# Computed side-chain swaps in a nanobody against the ribosomal protein mL53

## Target, binder and starting interface

A loop arginine, set between an asparagine and a leucine, was the most distinctive feature of this site: a long, positively charged side chain within reach of the binder. It belongs to mL53 from Phlebobranchia, a protein of the large subunit of the mitochondrial ribosome. Structures and outcomes alike were computed, not measured; each effect was judged by comparing a structure prediction model's interface scores. Whether any of these designs binds is unknown.

Target, mL53: MAGPPRFVPTVIGKLVKIARKRPDLTNVSSIQIHMCPWEKNSTSTKSFWMTVSGEKSRKTNRLCPINTNVAHDGSEPTITVQFYDEEKLCIHGQYLTAEEIMYHFNSFCINKGLVKKDTNTTLF

Starting binder, a nanobody: EVQLVESGGGQVETGGSLRLSCQASGSDFSRYSMAWFRQRPGKEREFVATIQRVYGAKTYGSSVKGRFTISRDNAKSTVYLQMNSLKPEDTAVYYCYADYYDDESWGQGTQVTVSS

A model of the two together, with the target as the first chain:
Amino acid sequence: MAGPPRFVPTVIGKLVKIARKRPDLTNVSSIQIHMCPWEKNSTSTKSFWMTVSGEKSRKTNRLCPINTNVAHDGSEPTITVQFYDEEKLCIHGQYLTAEEIMYHFNSFCINKGLVKKDTNTTLF
Amino acid sequence: EVQLVESGGGQVETGGSLRLSCQASGSDFSRYSMAWFRQRPGKEREFVATIQRVYGAKTYGSSVKGRFTISRDNAKSTVYLQMNSLKPEDTAVYYCYADYYDDESWGQGTQVTVSS
């Protein structure tokens, strides 16, 4: 019988550190956000939108458009991030917390500054 | 703080060409994303073109795509806007813009007039 995964404080601390970094939009060419803001499943996507729209994020690349499409049809929240190397990150925020969304976003932004990556990535 | 001075504006006939220049001073030019904006008579300032500090990536407004080209010469601390196939609706004051974190700056603008 398998128990729950062991807690490893050092690993969790590193993940939280990345999730709580200020967003750096240097390599980001655009951000498209789709959500139904009255739905409970969009709370983390709204949090992401507010964070990347903040002045500390915007000043890293004021020429990056951040577009939000608000719907009322019950569709799932999505975040589409395009980078200047034409790679795309798609995050389906329905089952992700705000920290999980930020972790993946910040990880991709950081990695764009270091090494080459796969051309397209989708997170569910 | 970066200071920006535009030049190259003037009067030109429909279908003609013009090249705008923007000379930067007071900071390391190569670190900035550079852009051109314009303000047409009676309208709000609108985006024209950008050349990003990352990869030199270029983006254009839909009304100028295919006709205008942005470029930069880091050795001369200069950004250019080559404007071809000019139309009367391109008549505007053109502004140079620089963006790098806490250092954001606008030029004073240069007038471009396209006559029919």

Residues are numbered sequentially along each chain. The arginine is target Arg62. Around it lie target Lys59 and Thr60 on a helix, and Thr26, Asn27, Asn61, Leu63 and Tyr84 in loops. In the starting model, binder Asp99 and Glu104 (both CDR3) formed salt bridges with Arg62, and binder Asp102 (CDR3) paired with Lys59. Binder Ala35 (CDR1), Phe37 (framework) and Tyr97 (CDR3) lay against Leu63, while CDR2 covered Thr26 and Tyr84.

## Serine 33 to isoleucine with tyrosine 101 to glutamate

Ser33, in CDR1, made only slight contact with target Leu63. Tyr101, in CDR3, shared backbone hydrogen bonds with Lys59 and Arg62 and rested its side chain on Thr60. The interface score for this double mutant against the target was likely far worse than that of the running best, here the starting design, which was kept. The mutant had no reliably placed interface. Losing the tyrosine's broad ring may have contributed, but the two swaps were not separated.

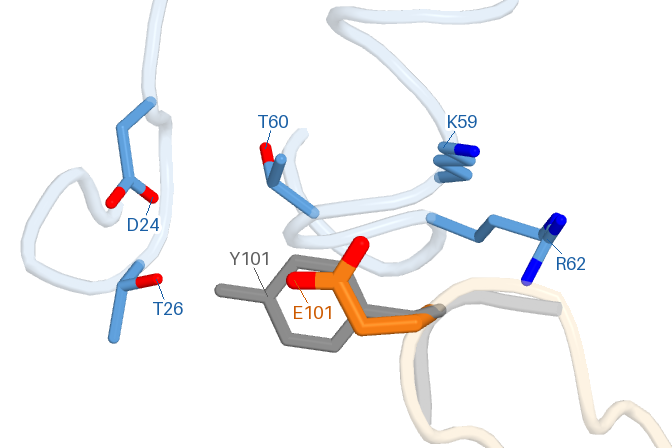
Close-up of tyrosine 101 to glutamate laid onto the earlier pose, with the old side chain gray, the new one orange and target residues, including Lys59, Thr60 and Arg62, blue. Throughout, dashed lines are the polar contacts of just the one model drawn; a bond that most other predictions lack is treated as absent in the text.

## Aspartate 99 to threonine with aspartate 102 to glutamate

Asp99 held Arg62 through a salt bridge, packing and a hydrogen bond to its backbone; Asp102 formed a salt bridge with Lys59. The paired change was predicted to be about neutral for binding, and the running best stayed as it was. Thr99 packed on Arg62 and Leu63, and Glu102 kept the salt bridge while also packing on Lys59. Binder Arg53 lost its hydrogen bonds to Thr26 and Thr60. Preserving the negative charge opposite Lys59 may have offset the losses.

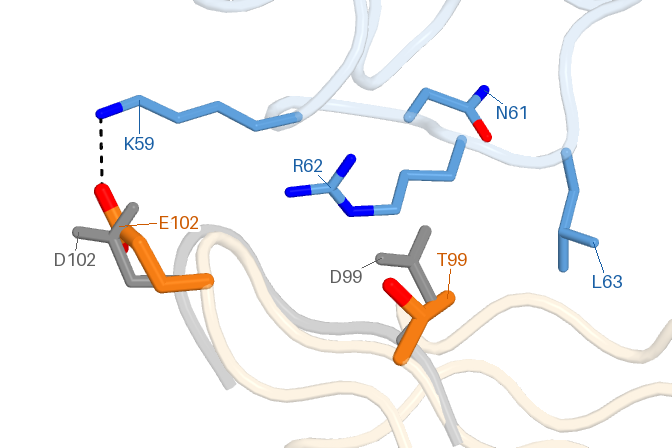
Close-up of aspartate 99 to threonine and aspartate 102 to glutamate, with target Lys59, Asn61, Arg62 and Leu63.

## Threonine 50 to isoleucine

Thr50, in CDR2, grazed Leu63. Once isoleucine was introduced, the nanobody was predicted to become a far weaker binder, so threonine was retained. The model gave no dependable placement for the mutant. The contacts did not explain so large a drop, since a greasy side chain might have been expected to suit Leu63.

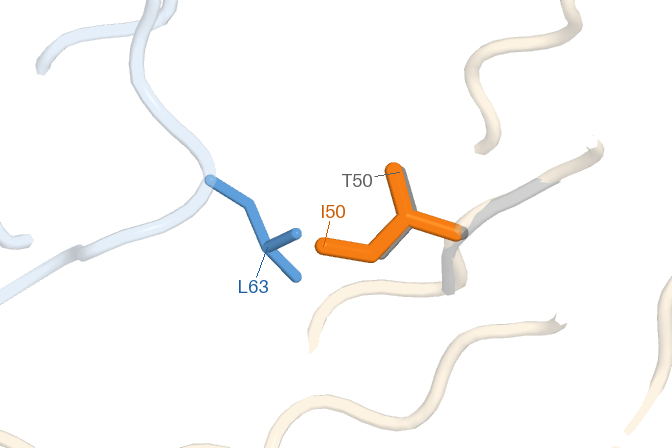
Close-up of threonine 50 to isoleucine laid onto the earlier pose, beside target Leu63.

## Arginine 53 to tyrosine with tyrosine 101 to phenylalanine

Arg53, in CDR2, hydrogen-bonded to Thr26 and to the backbone of Thr60. Tyr101 made the backbone bonds and Thr60 packing described above. Together the swaps left the binder's predicted hold on the target, versus the running best, much looser, and neither was carried forward. No trustworthy new contacts emerged. Loss of arginine's positive charge may have mattered; its missing hydrogen bonds alone were a poor explanation, because the Thr99/Glu102 mutant had lost them too.

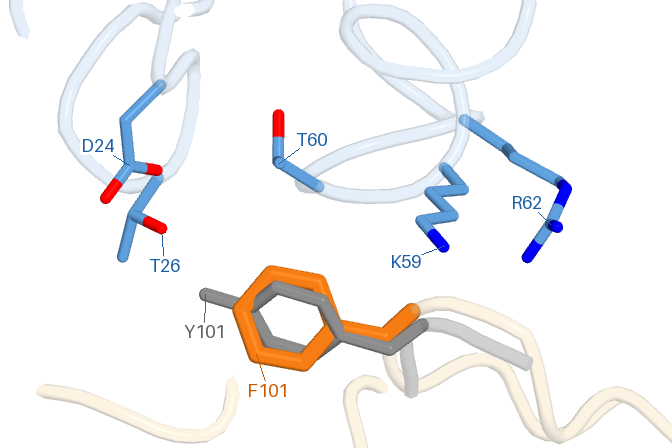
Close-up of tyrosine 101 to phenylalanine laid onto the earlier pose, with target Lys59, Thr60 and Arg62 among the residues drawn.

## Aspartate 102 to glutamine

This single swap replaced the acid that formed a salt bridge with Lys59. The interface score for the mutant against the target was likely far worse than that of the running best, which remained in place. Its interface could not be modelled with confidence. Glutamine is polar but uncharged, so it could not pair with the lysine's positive charge. That reading also fits the tolerated glutamate.

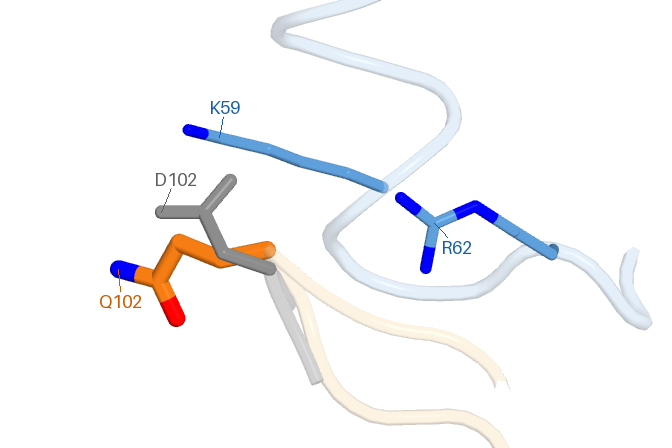
Close-up of aspartate 102 to glutamine laid onto the earlier pose, with target Lys59 and Arg62.

## Glutamine 52 to tryptophan with tyrosine 55 to alanine

Gln52, in CDR2, hydrogen-bonded to target Tyr84 and packed on it. Nearby Tyr55 only brushed Asn27 and Lys112. The combined change was predicted to hurt binding badly, and the running best was unchanged. Neither new residue had a reliable set of contacts. Tryptophan's bulk was a plausible problem where glutamine had fitted, though the pair left this unproven.

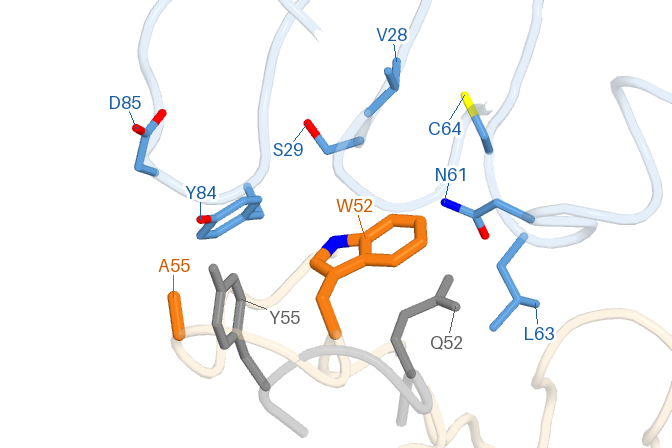
Close-up of glutamine 52 to tryptophan and tyrosine 55 to alanine, with target Asn61, Leu63 and Tyr84 among the residues drawn.

## Glutamate 104 to tyrosine

Glu104, in CDR3, packed on Arg62 and formed a salt bridge with it. Once tyrosine was introduced, the nanobody was predicted to become a tighter binder, and Tyr104 was carried forward. The new side chain packed on Arg62 without the salt bridge. An aromatic ring can pack favorably against arginine, which may have outweighed the lost charge pair.

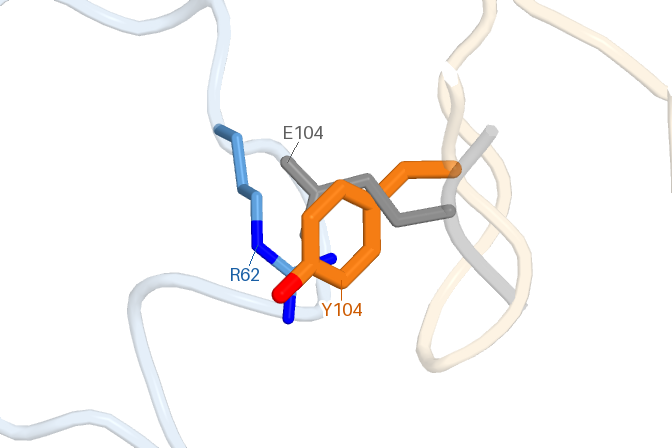
Close-up of glutamate 104 to tyrosine, with target Arg62.

## Alanine 35 to tryptophan

Ala35, in CDR1, packed its small side chain on Leu63. The tryptophan swap left the binder's predicted hold on the target, versus the running best, much looser, so alanine stayed. The model no longer placed the interface convincingly. Tryptophan was probably too large for a position that alanine had filled.

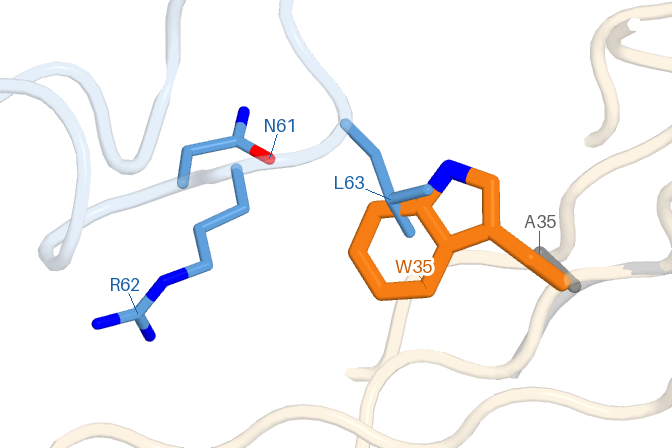
Close-up of alanine 35 to tryptophan laid onto the earlier pose, with target Asn61, Arg62 and Leu63.

## Glutamine 52 to isoleucine with aspartate 99 to phenylalanine

Gln52 still bonded to and packed on Tyr84, and Asp99 held Arg62 by charge, packing and a hydrogen bond. The interface score for the double mutant against the target was likely far worse than that of the running best, which kept both original residues. No dependable contacts replaced the old ones. Both swaps exchanged polar groups for greasy ones, a plausible cost, but their shares could not be divided.

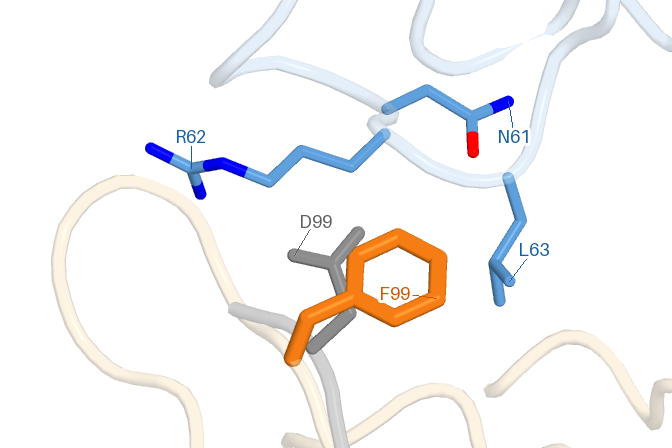
Close-up of aspartate 99 to phenylalanine laid onto the earlier pose, with target Asn61, Arg62 and Leu63.

## Glutamine 52 to histidine with tyrosine 97 to phenylalanine

Gln52 had the same Tyr84 contacts, while Tyr97, in CDR3, packed on Leu63. The paired change was predicted to help binding, and both residues joined the running best. His52 hydrogen-bonded to and packed on Asn61 and Tyr84; Phe97 packed on Arg62 and Leu63. Histidine's mix of ring and polar groups may have suited this patch, although the gain belonged to the pair.

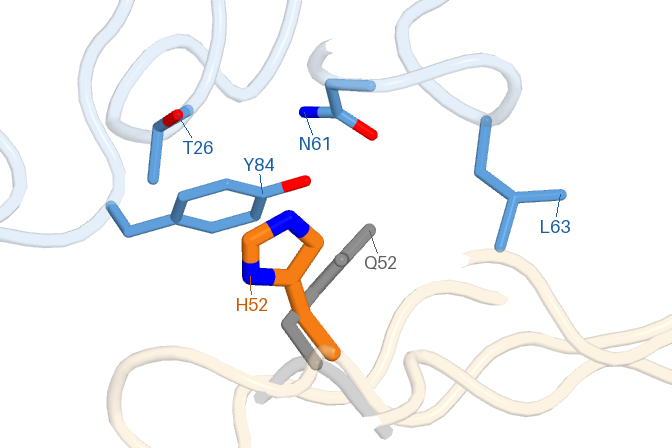
Close-up of glutamine 52 to histidine, with target Thr26, Asn61, Leu63 and Tyr84.

## Tyrosine 55 to glycine with lysine 58 to isoleucine

In the updated model, Tyr55 packed on target Tyr84 and Lys116, whereas Lys58, also in CDR2, had no lasting target contact. Once both swaps were introduced, the nanobody was predicted to become a tighter binder, and both were carried forward. Neither Gly55 nor Ile58 held a steady contact, and His52 lost its bond to Asn61. The contacts therefore did not explain the gain.

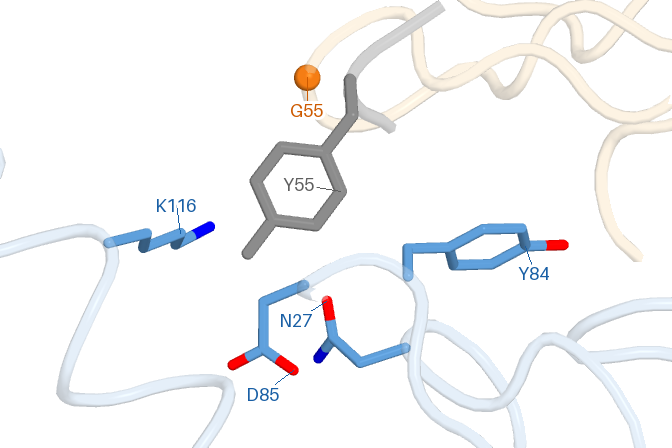
Close-up of tyrosine 55 to glycine, with target Asn27, Tyr84, Asp85 and Lys116.

## Alanine 57 to leucine with tyrosine 104 to aspartate

Ala57, in CDR2, packed on target Tyr84, and Tyr104 packed on Arg62. The two swaps left the binder's predicted hold on the target, versus the running best, much looser, and were not kept. Leu57 still packed on Tyr84, and Asp104 packed on Arg62 and formed a salt bridge with it. Losing the aromatic ring at 104 may have cost more than the charge pair returned, but leucine's extra bulk was not ruled out.

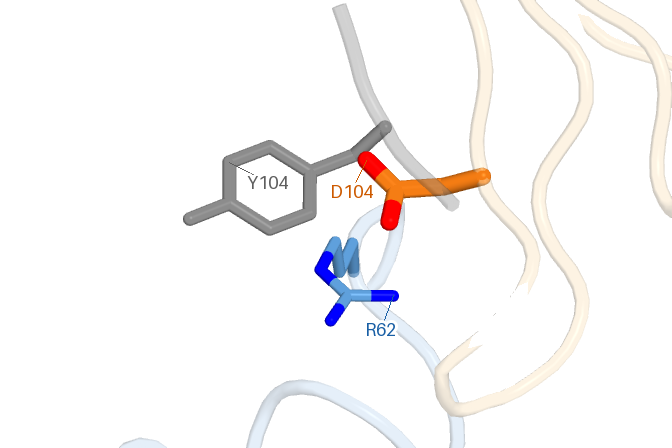
Close-up of tyrosine 104 to aspartate, with target Arg62.

## Valine 54 to isoleucine with tyrosine 104 to arginine

Val54, in CDR2, packed on Thr26, and Tyr104 on Arg62. The interface score for this mutant against the target was likely far worse than that of the running best, which was retained. Ile54 kept its packing. Arg104 also packed on Arg62, but placed like charges close together, a probable source of repulsion. Tyr101 lost its backbone hydrogen bond to Arg62.

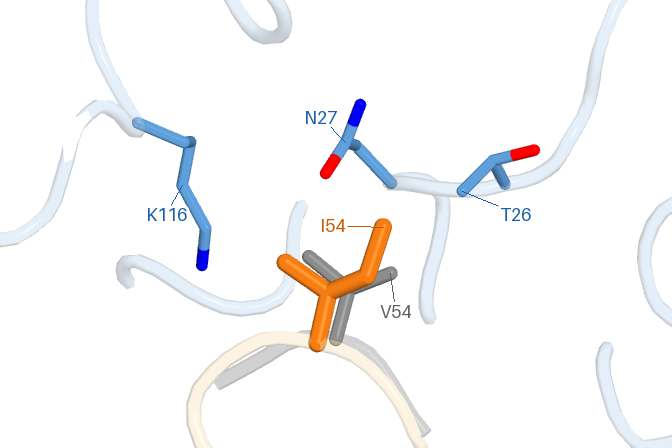
Close-up of valine 54 to isoleucine, with target Thr26, Asn27 and Lys116.

## Tyrosine 101 to glycine with tyrosine 104 to asparagine

Tyr101 supplied backbone hydrogen bonds to Lys59 and Arg62 and packing on Thr60; Tyr104 lay against Arg62. The combined change was predicted to hurt binding severely, and both tyrosines stayed. Gly101 only skimmed Lys59 and Arg62, while Asn104 still packed on Arg62. Removing two aromatic side chains probably left less packing surface, though their contributions remained mixed.

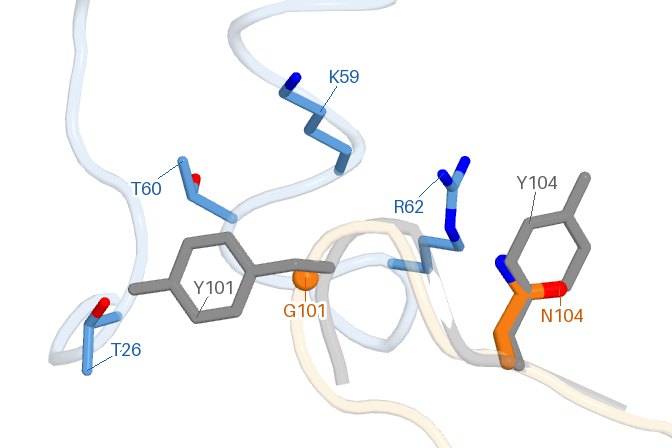
Close-up of tyrosine 101 to glycine and tyrosine 104 to asparagine, with target Thr26, Lys59, Thr60 and Arg62.

## Arginine 53 to leucine with tyrosine 104 to asparagine

Arg53 hydrogen-bonded to Thr26 and the Thr60 backbone, and Tyr104 packed on Arg62. Once these swaps were introduced, the nanobody was predicted to become a far weaker binder; the running best was unchanged. The mutant's contacts could not be assigned reliably. Leucine has neither arginine's charge nor its hydrogen-bonding groups, a plausible handicap, but Asn104 may also have contributed.

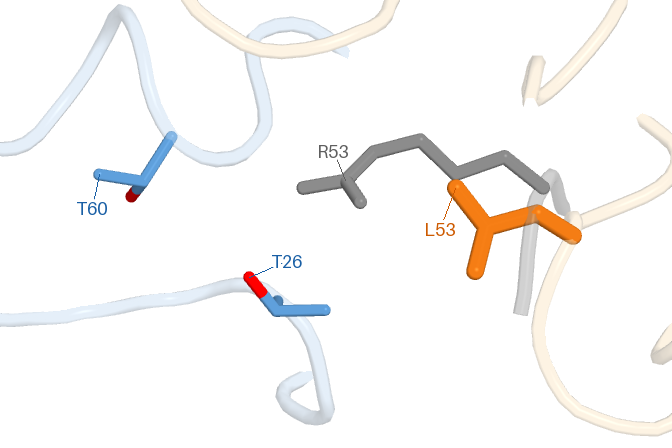
Close-up of arginine 53 to leucine laid onto the earlier pose, with target Thr26 and Thr60.

## Tyrosine 101 to histidine with aspartate 102 to serine

Tyr101 had its backbone bonds and Thr60 packing, and Asp102 its salt bridge with Lys59. The pair left the binder's predicted hold on the target, versus the running best, much looser, and neither swap was kept. His101 retained only the backbone bond to Arg62, and Ser102 made glancing contact with Lys59 and Arg62. Loss of the acid opposite Lys59 was a likely contributor, consistent with the glutamine result.

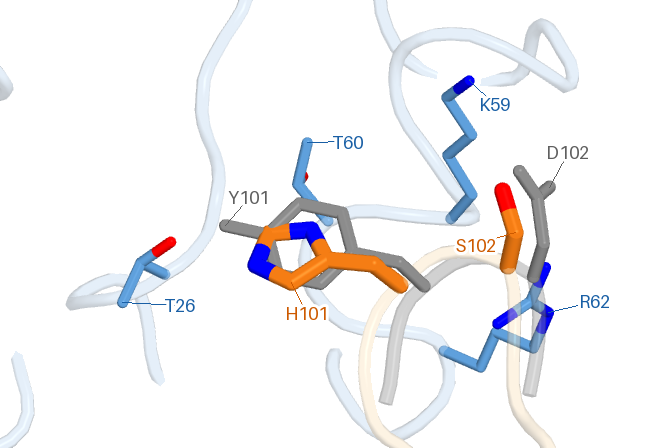
Close-up of tyrosine 101 to histidine and aspartate 102 to serine, with target Thr26, Lys59, Thr60 and Arg62.

## Alanine 57 to serine with tyrosine 104 to phenylalanine

Ala57 packed on target Tyr84, and Tyr104 on Arg62. The interface score for the double mutant against the target was likely about equal to that of the running best, which was kept. Ser57 and Phe104 preserved those respective contacts. Serine is still small and phenylalanine still aromatic, which may be why little changed.

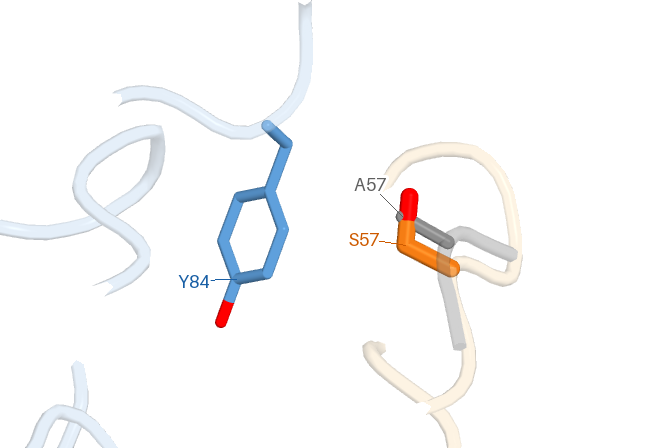
Close-up of alanine 57 to serine, with target Tyr84.

## Tyrosine 104 to phenylalanine

Here the swap at 104 was made alone, again replacing a tyrosine that packed on Arg62. The change was predicted to be about neutral for binding, and Tyr104 was retained. Phe104 packed on Arg62 as before. The aromatic ring, rather than the tyrosine's hydroxyl, therefore seemed to be the useful feature.

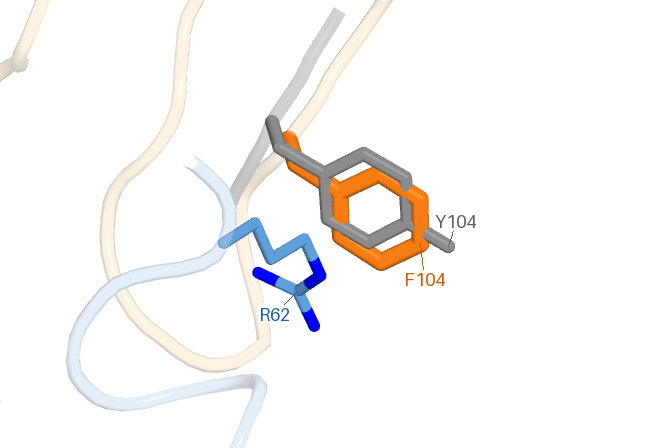
Close-up of tyrosine 104 to phenylalanine, with target Arg62.

## The overall best design

The best design combined His52, Gly55, Ile58, Phe97 and Tyr104, and was predicted to be far better than the start.

Final binder: EVQLVESGGGQVETGGSLRLSCQASGSDFSRYSMAWFRQRPGKEREFVATIHRVGGAITYGSSVKGRFTISRDNAKSTVYLQMNSLKPEDTAVYYCFADYYDDYSWGQGTQVTVSS

Its modelled interface carried moderate confidence. His52 packed on Tyr84 and now hydrogen-bonded to the backbone of Thr26, so its exact bonding partner varied between models.

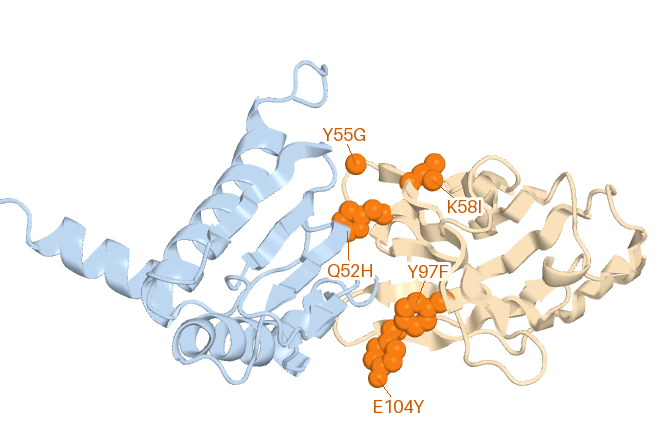
The whole final complex, with the target pale blue, the binder pale orange and the side chains that differ from the start shown as orange spheres.

## What this target wants from a binder

The predictions favor an aromatic side chain at binder 104 against Arg62: tyrosine surpassed glutamate, and phenylalanine matched tyrosine. Aspartate, arginine and asparagine there appeared only in failing pairs. Opposite Lys59, position 102 favors an acid; glutamine failed alone, while glutamate was tolerated alongside Thr99. Asp99 offers Arg62 a charge partner, but that same pair suggests it is not indispensable.

Tyr101 and Arg53 are best kept, though every replacement tested at either position came with another swap. Near Leu63, the predictions favor small Ala35 over tryptophan and Thr50 over isoleucine, the latter for unclear reasons. Phe97 suits the same area, but its benefit was never separated from that of His52. Position 52 appears to want a polar side chain facing Tyr84, while position 57 accepts alanine or serine; leucine there remains doubtful. Gly55 and Ile58 are favored together, a reminder that a predicted gain need not come from a new contact.